# A helical minibinder against a Deinococcus DNA-binding protein

The starting design is an 82-residue minibinder that lays its first and third helices against the strands and neighbouring loops of a DNA-binding protein from Deinococcus. The structures and binding effects described here, however plausible, are computed rather than measured.

Target sequence: MTTHSDYRFPSGEPVPPIMTVADVVRWLGISRDAVYDAIQTGDLPCRKLTRRQYLVTPQAVMAWLEPK

Starting binder: SNSSSKKASAAEEALINALLDDFLPGLLAMVSKLLPEAKTPEEKQALKNLIDDYYEDFKAKAPPEAAAEAAKAVEVIKDEIS

Backbone model:
């Protein structure tokens, strides 16, 4: 039951429990295009919030980045 | 389909997108601040109620399409809070 993660931005601020693409970019220091590509290929699990915005959880990001 | 290609004018689409681009960051900022503090089901429900109040203010001022899009985003976020 460890549903809360202590992931943090490089600034030390906790990452939000519900992240946008911009939050993922800030968290990982990768390009926005890389995040969108992963969403489009299905490699990064997400939920669509609006026609322009996605919901991504830190857990989904960690699942995306896990070695296979 | 008739004029339902009745795509909203460029100005109407720009307005809808601008309204959603203003609404969603405010909602996500509220959730980011308050969700870590909502430990009990009662506190989570209080957060959901605040989200509904925030949405109702937006709904009162938004065109129907923007309000419908925002409502969907609200429901997704409330589901994730559970």
């Amino acid at each position: 039951m460890t549903t809360h993660s202590d992931y943090r931005f490089p600034s030390g601020e906790p990452v939000p429990p519900i992240m946008t693409v911009a939050d993922v970019v800030r968290w990982l220091g990768i390009s926005r295009d890389a995040v969108y590509d992963a969403i489009q290929t299905g490699d990064l699990p997400c939920r669509k919030l609006t026609r322009r915005q996605y919901l991504v959880t830190p857990q989904a990001v960690m699942a995306w980045l896990e070695p296979k | 389909s008739n004029s339902s290609s009745k795509k909203a004018s460029a100005a109407e689409e720009a307005l809808i997108n601008a309204l959603l681009d203003d609404f969603l960051p405010g909602l996500l900022a509220m959730v980011s601040k308050l969700l870590p503090e909502a430990k009990t089901p009662e506190e989570k429900q209080a957060l959901k109620n605040l989200i509904d109040d925030y949405y109702e203010d937006f709904k009162a001022k938004a065109p129907p399409e923007a309000a419908a899009e925002a409502a969907k985003a609200v429901e997704v976020i409330k589901d994730e809070i559970s």

Target residues are labelled as such, and all others belong to the binder. Glu13, Glu65 and Glu69 form salt bridges with target Arg51, Asp21 pairs with target Arg52, and Asp79 and Glu80 pair with target Arg47. Ala73, Val76 and Ile77 gather around target Leu49, while the far end of helix 1 reaches target Pro17 and Ile18. Each variant is compared with the parent sequence, the best design up to that point.

## Helix 1 and the target's arginines

The first variant changes Ala14 to Glu and Asn17 to Asp in helix 1, and Tyr54 to Phe in helix 2. Of these, only Asn17 has a steady partner, target Arg52. For this variant, the predicted strength of binding grows, and it becomes the parent sequence.

Glu14 forms a salt bridge with target Arg52. Asp17 still rests against that arginine and also pairs with target Arg51, which gives up Glu65 and Glu69. Further along, Asp21 and Pro25 gain contact with target Gln53, and Leu28 with target Ile18. Placing acids beside a positively charged loop probably helps, although no mutation is tested alone. Phe54 stays out of the interface.

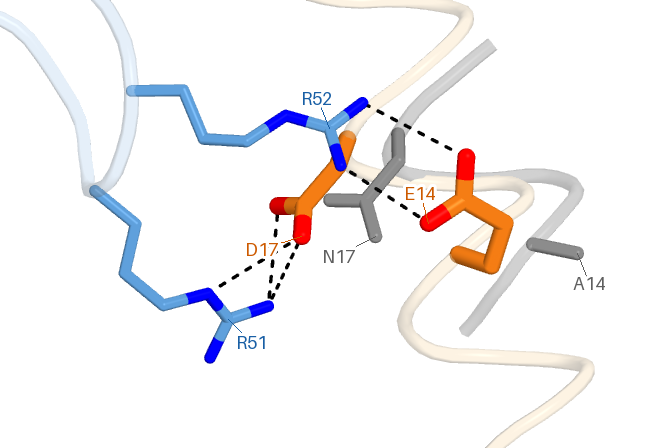
Asn17 to Asp and Ala14 to Glu beside target Arg51 and Arg52, with old side chains gray, new ones orange and target residues blue. These views use one predicted model apiece and draw its polar contacts as dashes; some don't hold up in repeat predictions, and the text doesn't count them.

Next come Asp17 to Tyr, Ser32 to Phe and Ala38 to Met. Asp17 pairs with target Arg51, while Ala38, in a loop, has no regular partner. Ser32 lies against target Pro16 and Pro17 and hydrogen-bonds to the backbone of target Ile18. With these mutations present, the binder's hold is expected to loosen greatly. No reliable bound arrangement emerges. The aromatic rings remove a charge at 17 and a hydrogen-bonding group at 32, and either loss could matter.

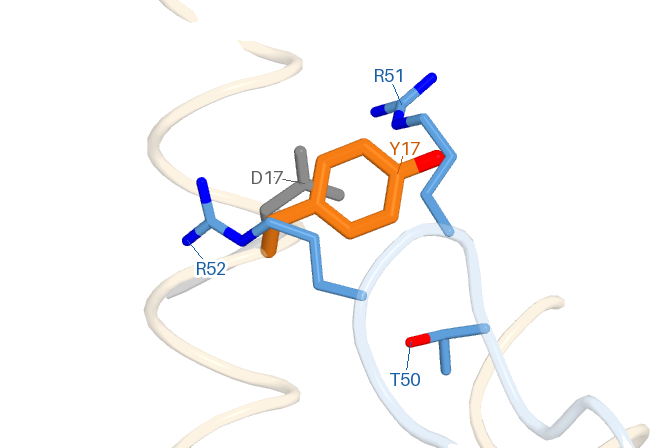
Asp17 to Tyr, overlaid on the parent's pose near target Thr50, Arg51 and Arg52.

Glu14 to Gln, Asp79 to Asn and Glu80 to Arg alter both contacting helices. Glu14 pairs with target Arg52, and the other two with target Arg47. Against the parent sequence, this variant loses heavily on predicted binding. Its position on the target is uncertain, but neutralizing two acids and reversing a third plausibly suits an arginine-rich surface poorly.

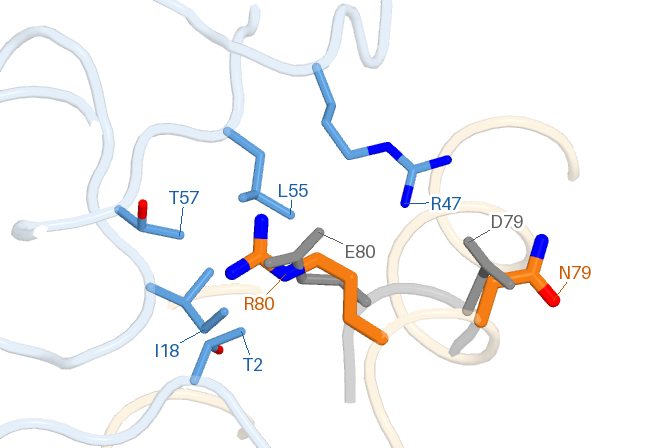
Glu80 to Arg and Asp79 to Asn, superimposed on the parent's pose near target Ile18, Arg47 and Leu55.

## Along the length of helix 1

Leu20 to His, Leu24 to Met and Ser32 to Leu replace residues that touch, respectively, the target's Thr50, Gln53 and Pro16 to Ile18 loop. Computed binding strength shrinks sharply, and the binder cannot be placed with confidence. Leucine cannot make serine's side-chain hydrogen bond, and histidine makes a packing position more polar, so several causes are possible.

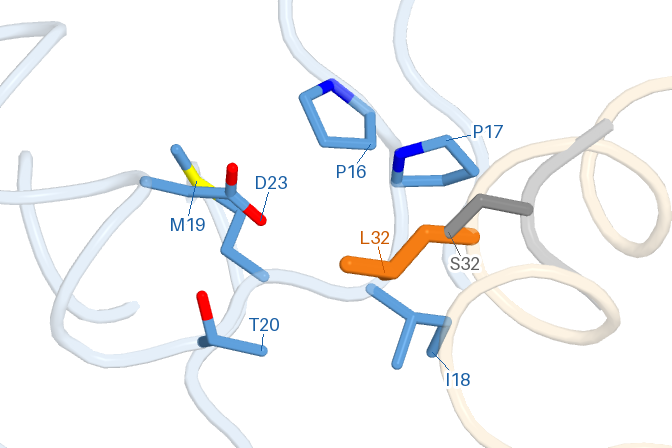
Ser32 to Leu, laid onto the parent's pose by target Pro16, Pro17 and Ile18.

Another variant combines Ala18 to Glu, Ser32 to Trp and Ser82 to Glu. Ala18 only grazes target Arg52, Ser32 bonds to the backbone of target Ile18, and the terminal Ser82 has no lasting contact. With these in place, the modelled hold loosens markedly, leaving no dependable pose. Tryptophan may be too bulky so close to the target's backbone, though the new glutamates cannot be excluded.

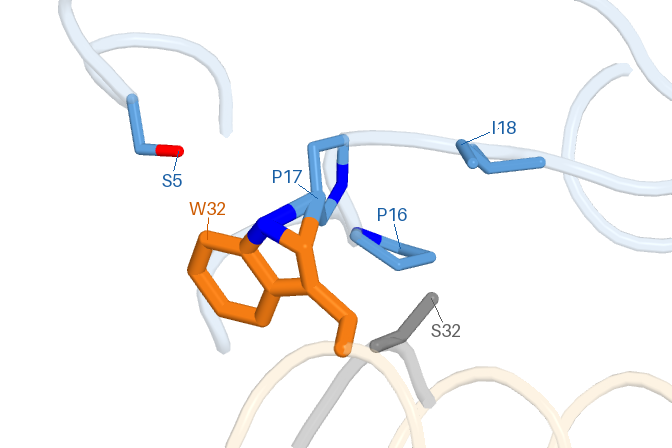
Ser32 to Trp with target Ser5, Pro16, Pro17 and Ile18.

Asp21 to Tyr, Pro25 to Asn and Asp79 to Tyr follow. Asp21 pairs with target Arg52 and hydrogen-bonds to target Gln53, which Pro25 also touches. Asp79 pairs with target Arg47. This variant is predicted to lose to the parent sequence by a wide margin. Its contacts are unresolved, but exchanging salt-bridging acids for large neutral rings is a reasonable suspect.

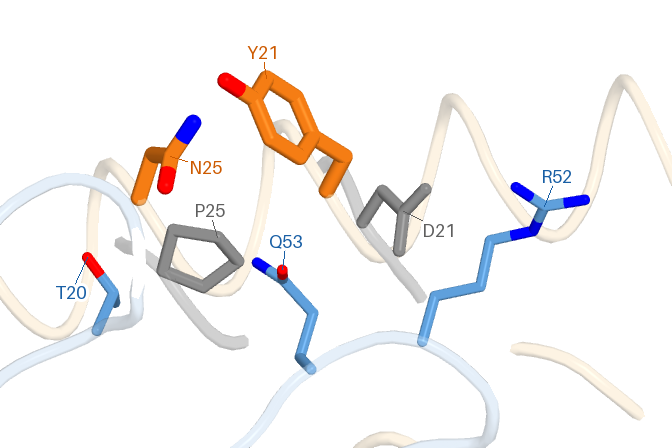
Asp21 to Tyr and Pro25 to Asn near target Thr20, Arg52 and Gln53.

## The target's strands and their flanking loops

Glu69 to Ala shortens a helix 3 residue that just brushes target Leu49. For this variant, predicted binding strength drops steeply. Ala69 makes glancing contact with target Leu49 and Thr50, and the binder shifts. Glu14 and Asp21 lose their salt bridges to target Arg52, Leu20 moves from target Thr50 to Gln53, and Leu24 and Leu28 pick up target Thr20 and Pro16, respectively. Glu69 may therefore help orient the binder, perhaps through its charge, despite having little direct contact.

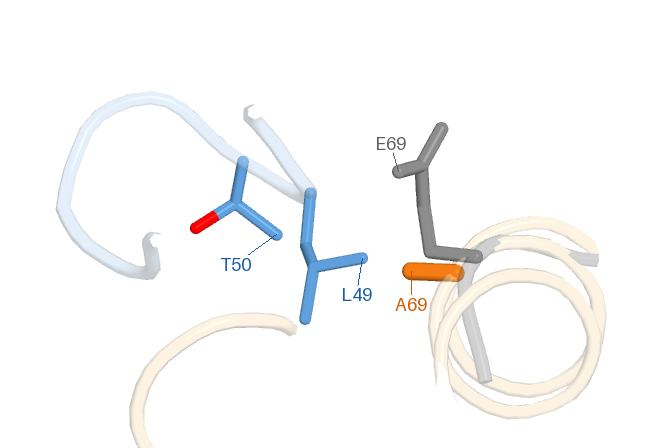
Glu69 to Ala near target Leu49 and Thr50, with the parent binder laid onto the variant's pose.

Asp17 to Glu, Leu35 to Tyr and Asp79 to Met change the partners of target Arg51, Ile18 and Arg47, respectively. Given these mutations, the hold is expected to become far weaker, and no convincing complex forms in the prediction. Glutamate keeps the charge at 17, so the cause could be its extra length, the larger ring at 35 or the missing acid at 79.

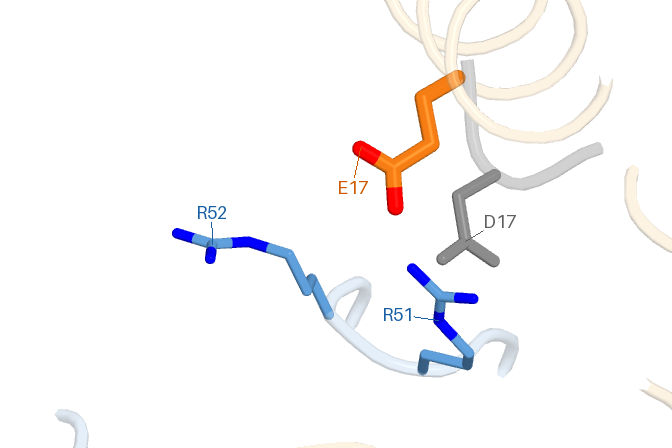
Asp17 to Glu beside target Arg51 and Arg52.

Ala73 to Phe enlarges a helix 3 side chain that sits against target Leu49. Compared with the parent sequence, it loses badly on computed binding. The binder has no well-defined placement, which suggests that a space fitting a methyl group cannot accept a ring.

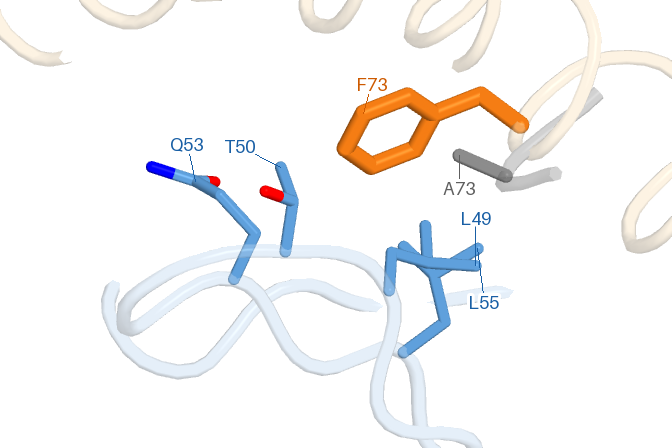
Ala73 to Phe among target Leu49, Thr50, Gln53 and Leu55.

The next variant carries Asp17 to Ala, Val76 to Ser and Glu80 to Asp. Asp17 engages target Arg51 and Arg52, Val76 leans on target Arg47 and Leu49, and Glu80 pairs with target Arg47 while touching target Leu55. Modelled binding strength falls a long way, with no trustworthy pose. Losing the charge at 17, nonpolar surface at 76 or reach at 80 could each contribute.

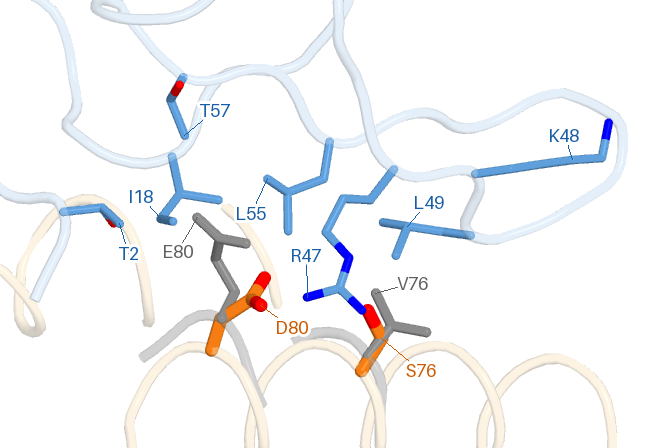
Glu80 to Asp and Val76 to Ser, overlaid on the parent's pose near target Arg47, Leu49 and Leu55.

Glu80 to His, on its own, replaces that same partner of target Arg47 and Leu55. With histidine present, the predicted hold tightens, and this variant becomes the parent sequence. His80 gives up the salt bridge but lies against both target Ile18 and Leu55, while Leu24 gains contact with target Thr50. The ring probably covers this nonpolar patch better than a carboxylate does. Position 80 thus need not be acidic, which the earlier combined mutations could not reveal.

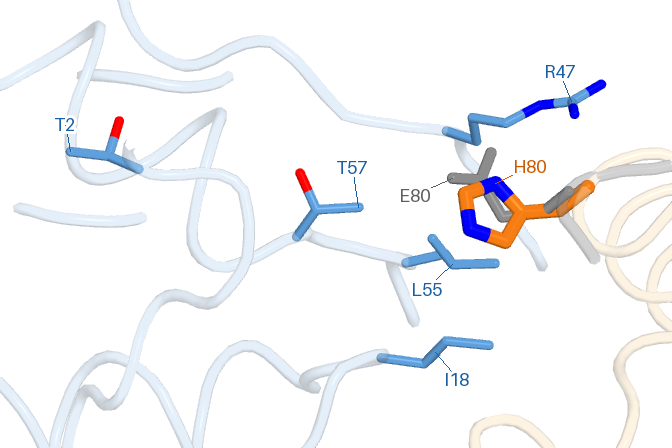
Glu80 to His with target Ile18, Arg47 and Leu55.

Ala73 to Ser adds a hydroxyl to the small side chain facing target Leu49. Against the parent sequence, it is predicted to lose by a large margin. Ser73 keeps the contact and even hydrogen-bonds to the backbone of target Leu49, while Pro25 parts from target Gln53. The new bond may not repay the cost of stripping water from the hydroxyl. Together with the phenylalanine result, this points to a site that prefers something both small and nonpolar.

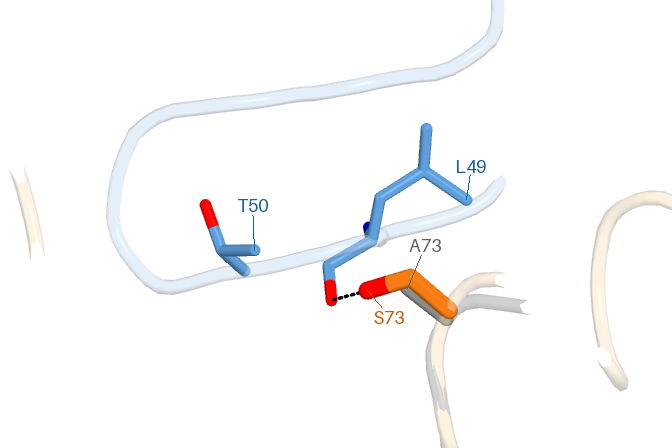
Ala73 to Ser beside target Leu49 and Thr50.

## Around the far ends of helices 1 and 3

Leu34 to Lys changes a helix 1 residue with no persistent target contact. For this variant, computed binding strength grows, and Lys34 joins the parent sequence. The lysine does not engage the target either, so the contacts do not explain the gain.

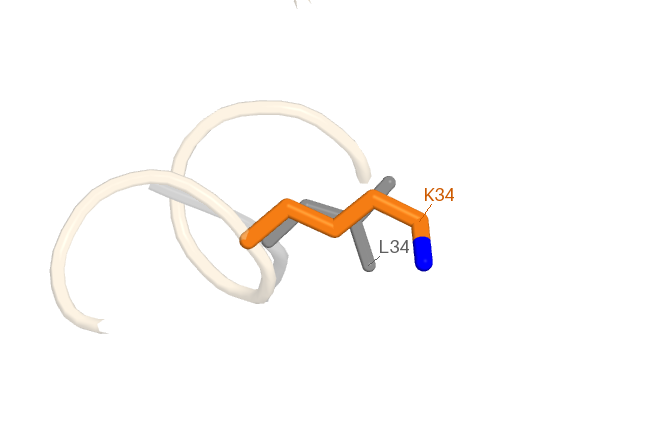
Leu34 to Lys, with no target residue near enough to draw.

Ile77 to Arg replaces another helix 3 neighbour of target Leu49. With arginine here, the expected hold slackens drastically, and the binding mode becomes uncertain. A long, charged side chain probably disrupts the hydrophobic cluster, and the target's own arginines may repel it.

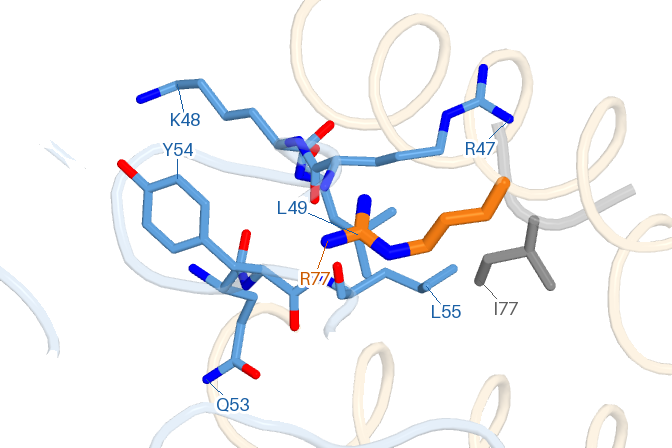
Ile77 to Arg, superimposed on the parent's pose near target Arg47, Leu49 and Leu55.

Asp79 to Glu lengthens the acid paired with target Arg47. It roughly ties with the parent sequence on predicted binding and is not carried forward. Glu79 keeps the salt bridge, suggesting that the flexible arginine accommodates either length.

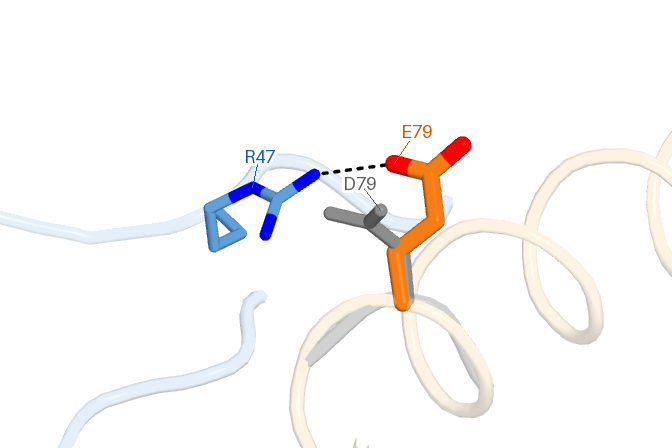
Asp79 to Glu beside target Arg47.

Ser3 to Lys, Pro25 to Asp and Ser32 to Asn all fall in helix 1. Ser3 has no steady partner, Pro25 has lain beside target Gln53, and Ser32 meets the target's Pro16 to Ile18 loop. Predicted binding strength rises, and all three mutations are kept.

Asn32 preserves serine's contacts and its hydrogen bond to the backbone of target Ile18, and now also packs against that residue. Neither Lys3 nor Asp25 steadily touches the target, and Leu24 replaces Leu28 against target Leu49. Asparagine's compact, polar side chain offers a plausible explanation, but removing a proline from within the helix or adding Lys3 could also contribute.

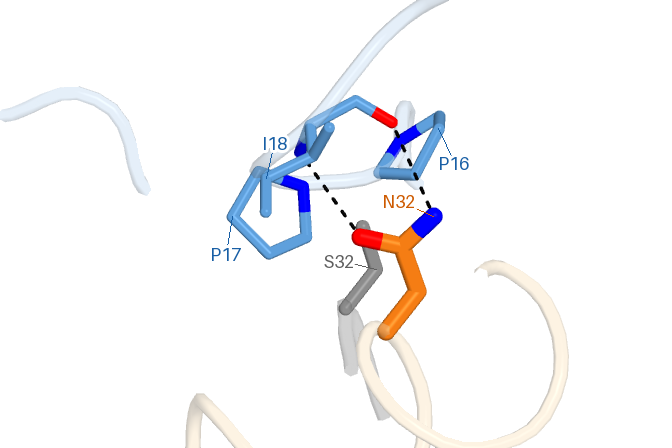
Ser32 to Asn with target Pro16, Pro17 and Ile18.

## The interface as a whole

This last variant is the best overall, and its predicted binding is far better than that of the starting design. It carries Ser3 to Lys, Ala14 to Glu, Asn17 to Asp, Pro25 to Asp, Ser32 to Asn, Leu34 to Lys, Tyr54 to Phe and Glu80 to His.

Final binder: SNKSSKKASAAEEELIDALLDDFLDGLLAMVNKKLPEAKTPEEKQALKNLIDDFYEDFKAKAPPEAAAEAAKAVEVIKDHIS

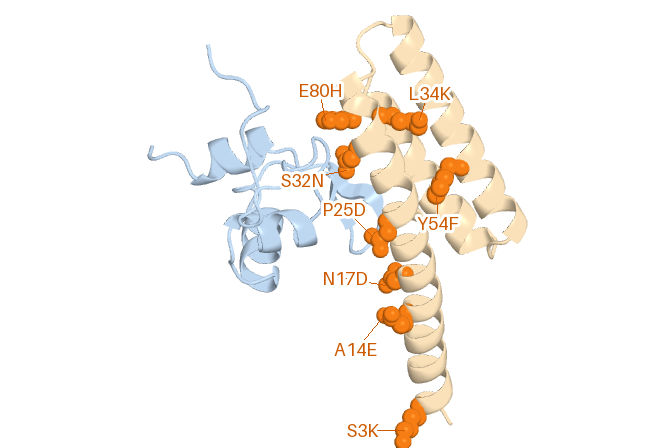
The final complex, with the target pale blue, the binder pale orange and side chains that differ from the start shown as orange spheres.

The predictions favor acids facing the target's arginines: Glu14, Asp17 and Asp21 for target Arg51 and Arg52, and either Asp or Glu at 79 for target Arg47. They favor nonpolar packing around target Leu49 and Thr50, supplied by Leu20, Leu24, Val76, Ile77 and the small Ala73. At the target's Pro16 to Ile18 loop, they favor a compact hydrogen-bonding residue at 32, flanked by Leu28, Leu35 and Pro36, with His80 covering target Ile18 and Leu55.

The clearest things to avoid, each shown by a single mutation, are bulk or polarity at 73, arginine at 77 and trimming Glu69 to alanine. Large hydrophobic residues at 32 and removal of the arginine-facing acids at 14, 17, 21 and 79 also accompany much weaker predicted binding, though always alongside other mutations.